Interviewer: The target is nucleoid-associated protein KBF38_09305.

Target sequence: MQPDINQMMRSVQKAQQELLKAQDELAKATVEGSAGGGAVKVVCAGNFQFQAIKIQAEAVDVNDMGMLEDLILTAINDATKKAQEMGEKKMANSMKGVSLPPGLGF

Starting binder: MSRRRRRRRRRAEEIARRLETFLIELMNEFRPFPESEEDRERALSLLERARKIEERAVRRVVFRFLPRFLRRMEERMRRRRR

Folding the sequences together gives this model.
């Protein structure tokens, strides 16, 4: 099968359209990272915009704030990882219906 | 239900609520938006508010994370000037 140039251009344009659609959907989707069994929770959108941090009062010990610092960092990292995984999955699904010329993304 | 335990709990809740507010602002300062004069104003305002934090527990946590975000901001400014 030998695609002509017009078919190749349509395939690239379709891929760009699916990419923009996926990016818009990711900006609206959220994930939640957590640490300490829910002592700290962080909500992050698929575009890595943070929406909320929730800290249980029980996680605050003024004589050991280092633990809380570690929990916050862990929850942020967990939320970031989940947002990245969601984005990778979304992009992979968006490309399933797109025929790309050889060598463009493989 | 001791008076001391209730006071400690109330302080812990106050610390938690202030941290939730301050940290979300700090984290979003480094979101992937085009840099603008408004972004600089928000960063400077955030730094001034951090300097005025009186609660030692809140100040400690904020200053633990503040250098991480300042470094990213300084790198963005350096790239734009060069």
């Amino acid at each position: 099968m030998q695609p002509d140039i017009n078919q190749m251009m349509r395939s690239v344009q379709k891929a760009q359209q699916e990419l923009l659609k996926a990016q818009d959907e990711l900006a609206k989707a959220t994930v939640e990272g957590s640490a300490g069994g829910g002592a700290v929770k962080v909500v992050c959108a698929g575009n890595f915009q943070f929406q909320a941090i929730k800290i249980q009062a029980e996680a605050v010990d003024v004589n050991d704030m280092g633990m809380l610092e570690d929990l916050i960092l862990t929850a942020i990292n967990d939320a970031t990882k989940k947002a990245q995984e969601m984005g990778e999955k979304k992009m992979a699904n968006s490309m399933k219906g797109v025929s790309l010329p050889p060598g463009l993304g493989f | 239900m001791s008076r001391r335990r209730r006071r400690r709990r109330r302080r812990a809740e106050e610390i938690a609520r202030r941290l939730e507010t301050f940290l979300i602002e700090l984290m979003n300062e480094f979101r992937p938006f085009p840099e603008s004069e408004e972004d600089r104003e928000r960063a400077l305002s955030l730094l001034e508010r951090a300097r005025k934090i009186e609660e030692r527990a809140v100040r400690r946590v904020v200053f633990r994370f503040l250098p991480r975000f300042l470094r990213r901001m300084e790198e963005r400014m350096r790239r734009r000037r060069r």

Designer: Every structure and binding outcome discussed here is computed, not measured.

Interviewer: Binder Ala16 rests on target Ile55, and Phe65 on target Ile72 and Leu73. Would A16F/F65R mature affinity?

Designer: No, predicted affinity erodes sharply, and no reliable binding pose emerges. Crowding at 16 or charge against a hydrophobic patch could be responsible. The starting design remains the template.

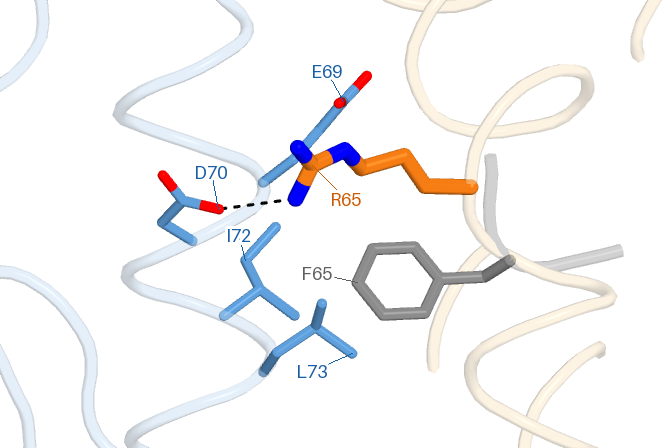
F65R near target Glu69, Asp70, Ile72 and Leu73, with the old side chain gray, the new orange and the target's residues blue. These views use one predicted model apiece and draw its polar contacts as dashes; the text goes by what most predictions agree on, which may be fewer bonds.

Interviewer: Binder Glu20 lies along target Ile53, Lys54 and Ile55, hydrogen-bonding to Ile55's backbone, while Arg64 salt-bridges target Glu69. Does E20I/R64K undermine the template?

Designer: Yes, severely, in the prediction. The binder cannot be placed with confidence. Isoleucine's side chain cannot hydrogen-bond to a strand edge, which may matter, though lysine could contribute too.

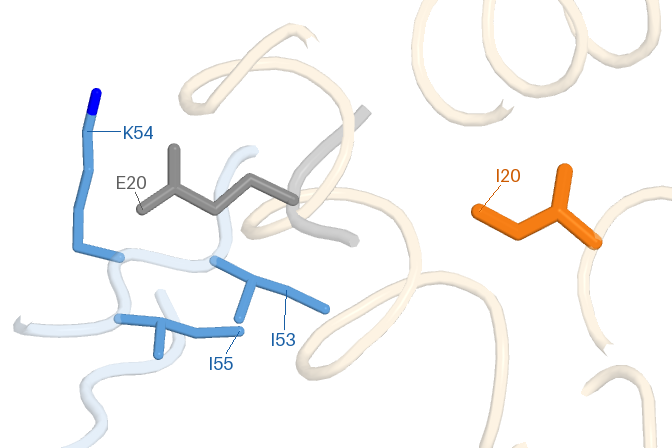
E20I laid onto the template's pose, beside target Ile53, Lys54 and Ile55.

Interviewer: Binder Arg11 touches target Val62, while Leu19 and Glu20 meet target Ile55. Does R11E/L19W/E20R improve binding, or is it a liability?

Designer: It's a major predicted liability, again without a dependable pose. Tryptophan may be too bulky, and arginine at 20 may repel target Lys54.

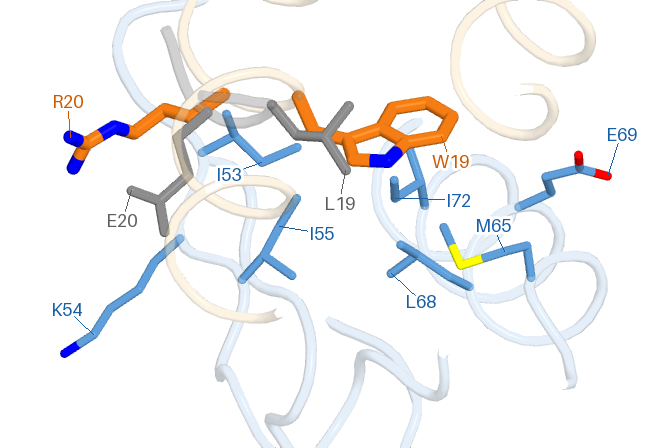
L19W/E20R with target residues including Lys54, Ile55, Leu68 and Ile72.

Interviewer: In the binder's third helix, Pro67 has no steady contact and Arg68 grazes target Leu73. What is expected of P67G/R68Y?

Designer: Probably improved binding, and this becomes the template. Tyr68 settles against target Leu73, while Gly67 stays out of contact. The ring plausibly suits leucine, although removing a helical proline could also help.

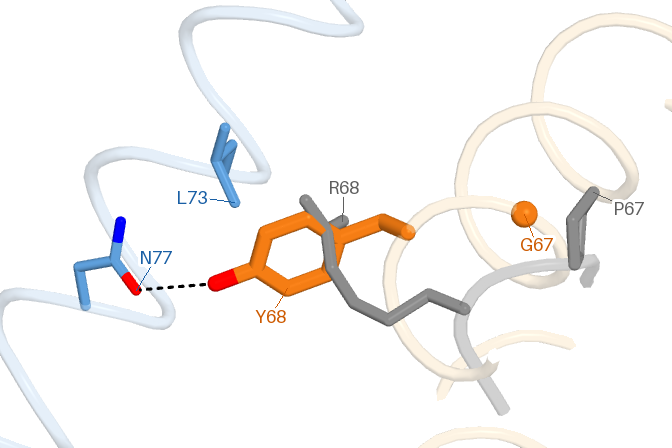
P67G/R68Y with target Leu73 and Asn77.

Interviewer: Binder Ile24 covers target Phe50, Gln51 and Ala52, and Val61 meets target Glu69. Does I24V/V61R make a weaker binder?

Designer: Yes, it's predicted to be much weaker. Val24 trades target Phe50 for Ile53. Arg61 reaches target Met65 and bridges to Glu69, while binder Arg60 loses its own bridge. The arginines may compete, but this variant doesn't separate the substitutions.

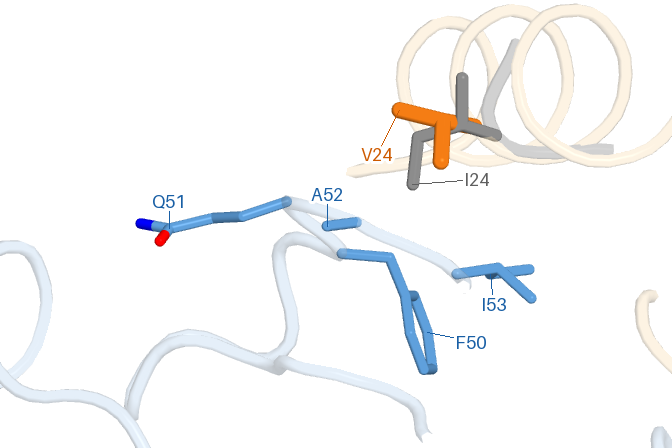
I24V beside target Phe50, Gln51, Ala52 and Ile53.

Interviewer: Binder Arg8 and Val58 make no lasting target contact. Would R8E/V58A count as affinity-maturing?

Designer: No, it erodes computed affinity. Neither new residue engages the target, and binder Val61 gains contact with target Met65. The contacts don't explain the decline.

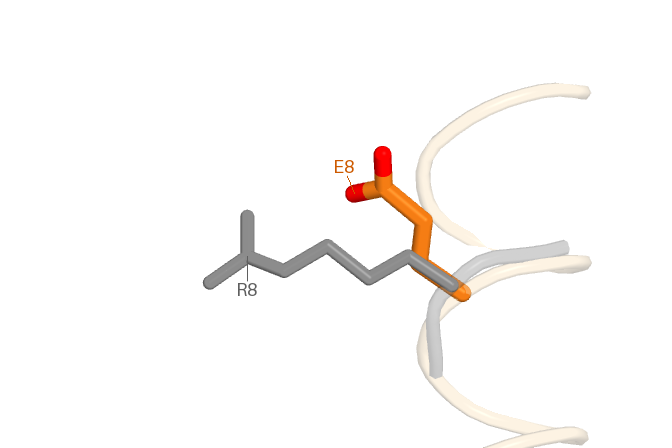
R8E, with no target residue near enough to draw.

Interviewer: Binder Glu13 leans on target Ala57, and Glu20 lines the target strand. Does E13S/E20D undermine what the template does well?

Designer: Yes, modelled binding suffers. Ser13 only skims target Ala57. Asp20 keeps the backbone hydrogen bond and salt-bridges target Lys54, but stops packing against Ile53 and Ile55. Glutamate's extra length may be worth more than that charge pair.

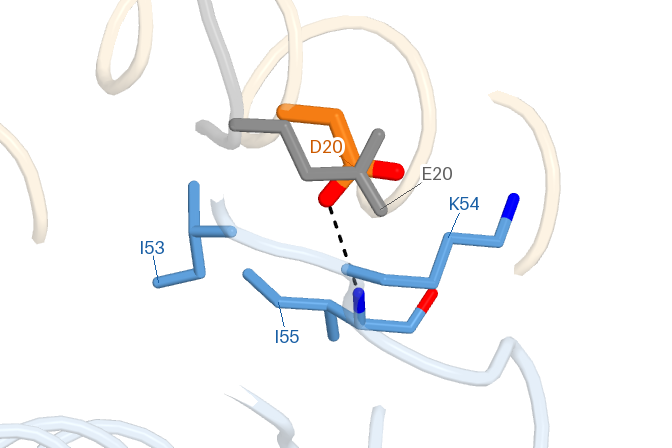
E20D beside target Ile53, Lys54 and Ile55.

Interviewer: Binder Phe65 now spans target Glu69, Ile72, Leu73 and Ile76. Is F65N an improvement or a liability?

Designer: A predicted liability. Asparagine only brushes target Ile72, Leu73 and Ile76, and its polar amide probably suits that greasy helix face poorly.

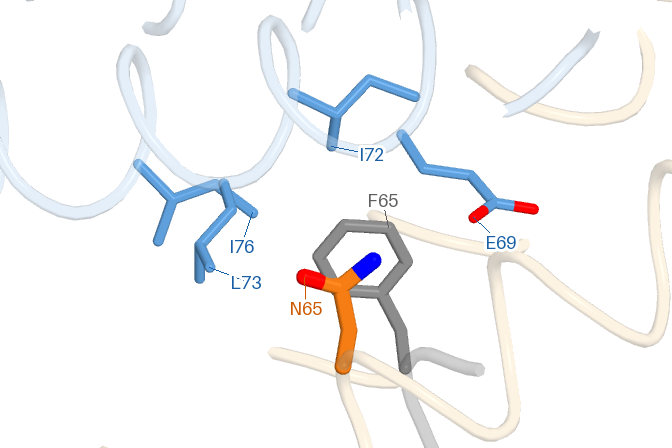
F65N facing target Glu69, Ile72, Leu73 and Ile76.

Interviewer: What is the expected outcome of F65V, replacing the same ring on the same patch?

Designer: Probably improved binding, so it's carried forward. Valine also touches the patch lightly, but binder Arg64 gains target Leu73, and Tyr68 gains target Asn77. A compact residue may let its neighbours settle, provided it is nonpolar.

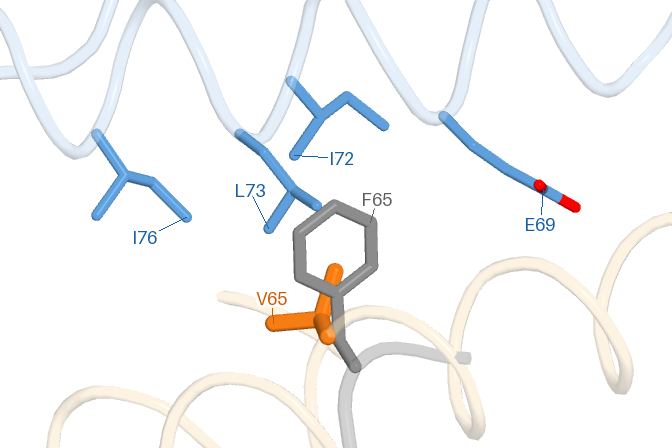
F65V facing target Glu69, Ile72, Leu73 and Ile76.

Interviewer: Binder Glu13 contacts target Ala57, Leu19 contacts target Ile55, and Val65 skims that patch. Might E13D/L19F/V65T weaken binding?

Designer: Yes, greatly, as modelled. Phe19 extends to target Met65 and Leu68, Asp13 and Thr65 make only glancing contact, and binder Ile24 and Met27 lose target Phe50 and Ile76, respectively. The ring may displace the helix, though threonine's polarity could also hurt.

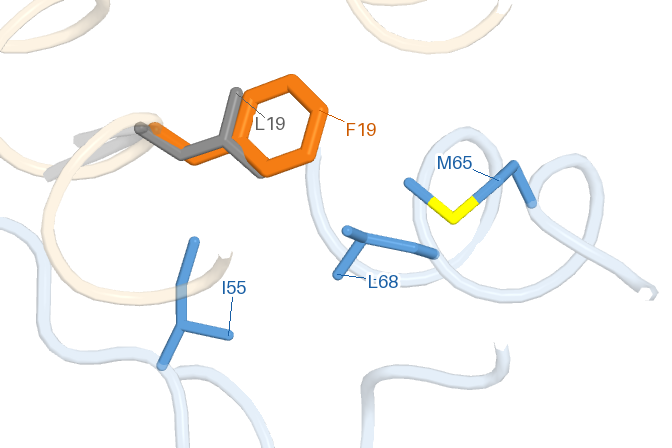
L19F among target Ile55, Met65 and Leu68.

Interviewer: Binder Leu23 sits against target Ile53 and Ile72, and Phe69 against target Phe50 and Ile76. Would L23I/F69E mature affinity?

Designer: No, predicted affinity stays about flat, so the template stands. Ile23 keeps leucine's partners, while the new glutamate hardly reaches target Ile76. The ring at 69 appears dispensable.

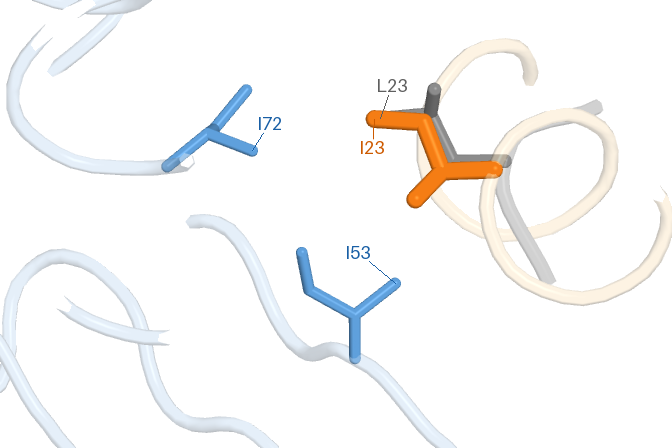
L23I with target Ile53 and Ile72.

Interviewer: Binder Ile24 covers target Phe50 through Ala52, Met27 meets target Phe50, Ile53 and Ile76, and Arg31 grazes target Gln49. Does I24L/M27V/R31I undermine that?

Designer: No, it's predicted to build on it, giving a new template. Leu24 adds target Ile53, which Val27 gives up, and both join the loop's Ile31 around target Phe50. Aliphatic side chains plausibly shelter that ring well, but the credit belongs to the set.

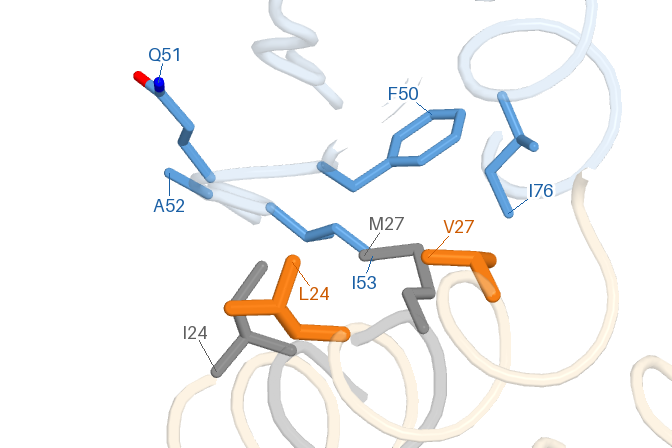
I24L/M27V with target Phe50, Gln51, Ala52, Ile53 and Ile76.

Interviewer: Binder Glu13 still rests on target Ala57. Does E13M help, or is it a liability?

Designer: Neither; it's computed to be neutral and isn't kept. Methionine makes the same contact, suggesting that charge matters little here.

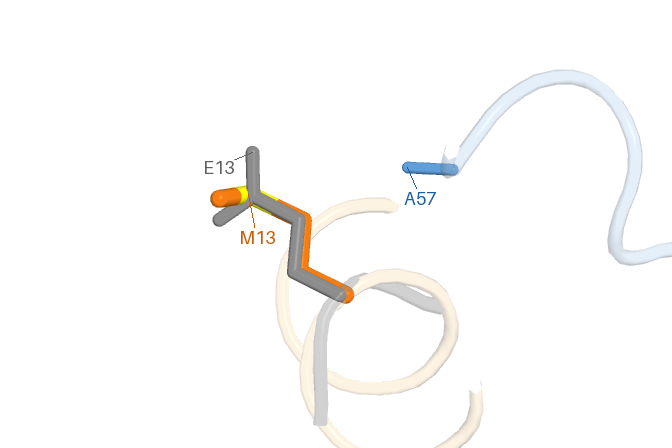
E13M beside target Ala57.

Interviewer: Binder Ile15 touches target Val60, Glu20 holds the strand, and Arg60 engages target Met65 and Glu69. What should we expect from I15T/E20S/R60H?

Designer: Probably diminished binding. Thr15 keeps its contact, but Ser20 bonds to target Ile53's backbone instead, and binder Arg17 loses its bond to target Ile55. His60 offers target Glu69 a hydrogen bond in place of a salt bridge. Shorter side chains may anchor both sites less well.

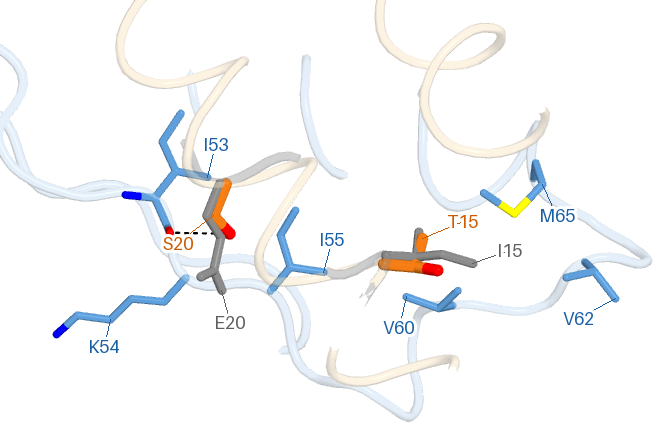
I15T/E20S with target residues including Ile53, Ile55 and Val60.

Interviewer: Binder Val61 lies against target Met65 and Glu69. I wonder whether V61R alone makes a weaker binder.

Designer: Yes, far weaker in the prediction. Arg61 again pairs with target Glu69 as binder Arg60 loses it, and binder Ala57 leaves target Met65. Arginine seems too large here, which could also account for the I24V/V61R result.

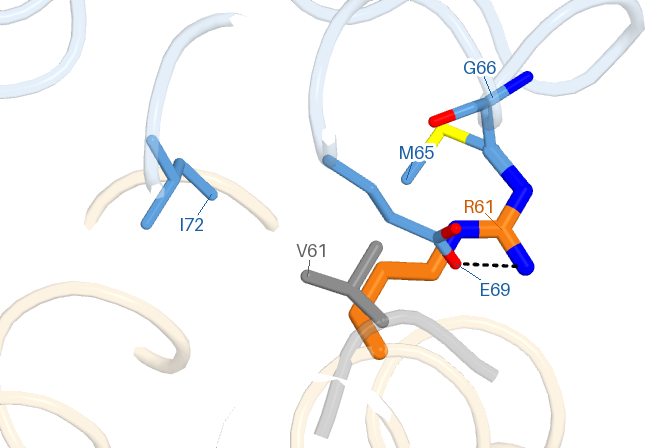
V61R near target Met65, Gly66, Glu69 and Ile72.

Interviewer: Binder Val27 contacts target Phe50 and Ile76, Phe69 brushes target Ile76, and Leu47, in the binder's second helix, has no steady contact. Would V27A/L47R/F69E mature affinity?

Designer: No, expected affinity drops steeply. Ala27 loses target Ile76, binder Ile31 loses target Phe50, and the glutamate at 69 stays peripheral. Since F69E was tolerated alongside L23I, likelier causes are thinner packing at 27 or Arg47 disturbing the binder's fold.

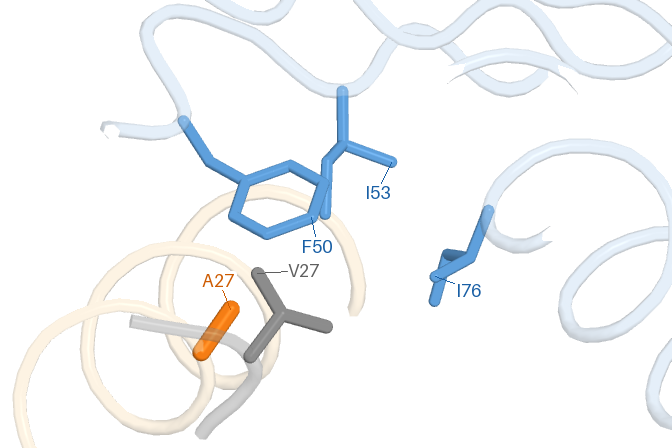
V27A with target Phe50, Ile53 and Ile76.

Interviewer: Binder Ile31 leans on target Phe50. Does I31S undermine the template?

Designer: No, it keeps pace in the prediction, without being adopted. Ser31 still meets target Phe50 and hydrogen-bonds to Phe48's backbone, while binder Asn28 bonds to target Gln49. Polar contacts may offset the lost bulk.

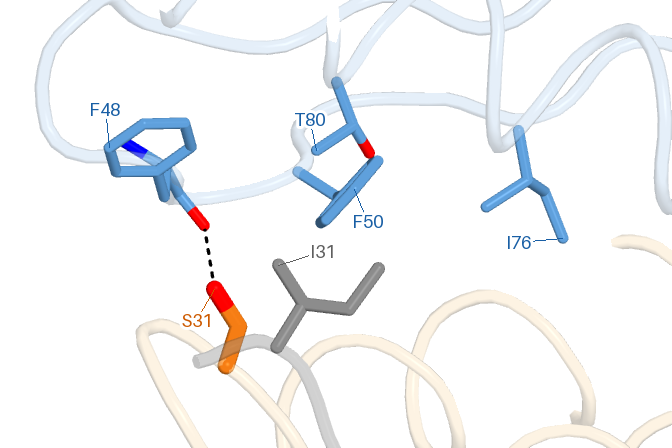
I31S with target Phe48, Phe50, Ile76 and Thr80.

Interviewer: Binder Leu23 touches target Ile72, and Arg60 lies on target Met65 and salt-bridges Glu69. Is L23A/R60A a gain or a liability?

Designer: A large predicted liability. Both alanines make only faint contact, the bridge disappears, and binder Leu19 loses target Ile55. Either truncation could be responsible.

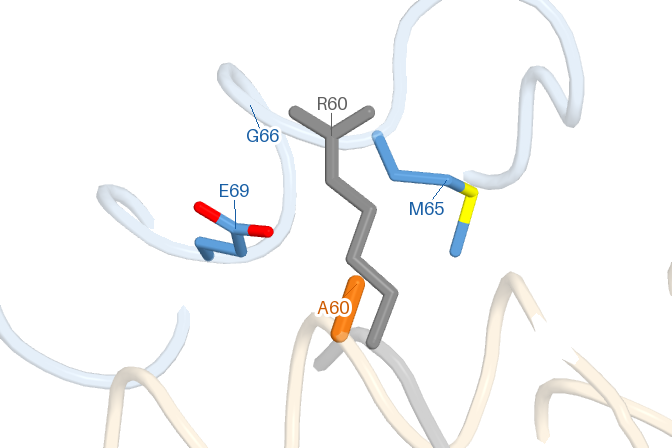
R60A near target Met65, Gly66 and Glu69.

Interviewer: Which design comes out best?

Designer: The one carrying I24L/M27V/R31I/F65V/P67G/R68Y. It's predicted to bind far better than the start, with a confidently modelled interface.

Final sequence: MSRRRRRRRRRAEEIARRLETFLLELVNEFIPFPESEEDRERALSLLERARKIEERAVRRVVFRVLGYFLRRMEERMRRRRR

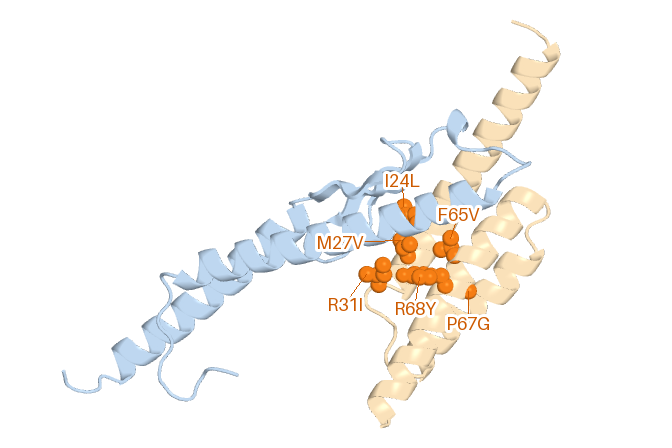
The final complex, with the target pale blue, the binder pale orange and side chains that differ from the start as orange spheres.

Interviewer: What does this target want from a binder?

Designer: The predictions favor a first helix lying along the target's Ile53 to Ile55 strand, with binder Glu20 and Arg17 bonding to its backbone and Ala16 and Leu19 packing alongside. They favor medium-sized aliphatic residues at binder positions 23, 24 and 27, facing target Phe50, Ile53, Ile72 and Ile76. On the third helix, they favor Arg60 and Arg64 pairing with target Glu69, compact valines at 61 and 65, and Tyr68 against target Leu73 and Asn77.

Binder positions 13, 31 and 69 look permissive. The clearest things to avoid are arginine at 61 and a polar residue like asparagine at 65. Combined substitutions also argue, less directly, against large rings at 16 or 19, replacing Glu20, and trimming 23, 27 or 60 to alanine.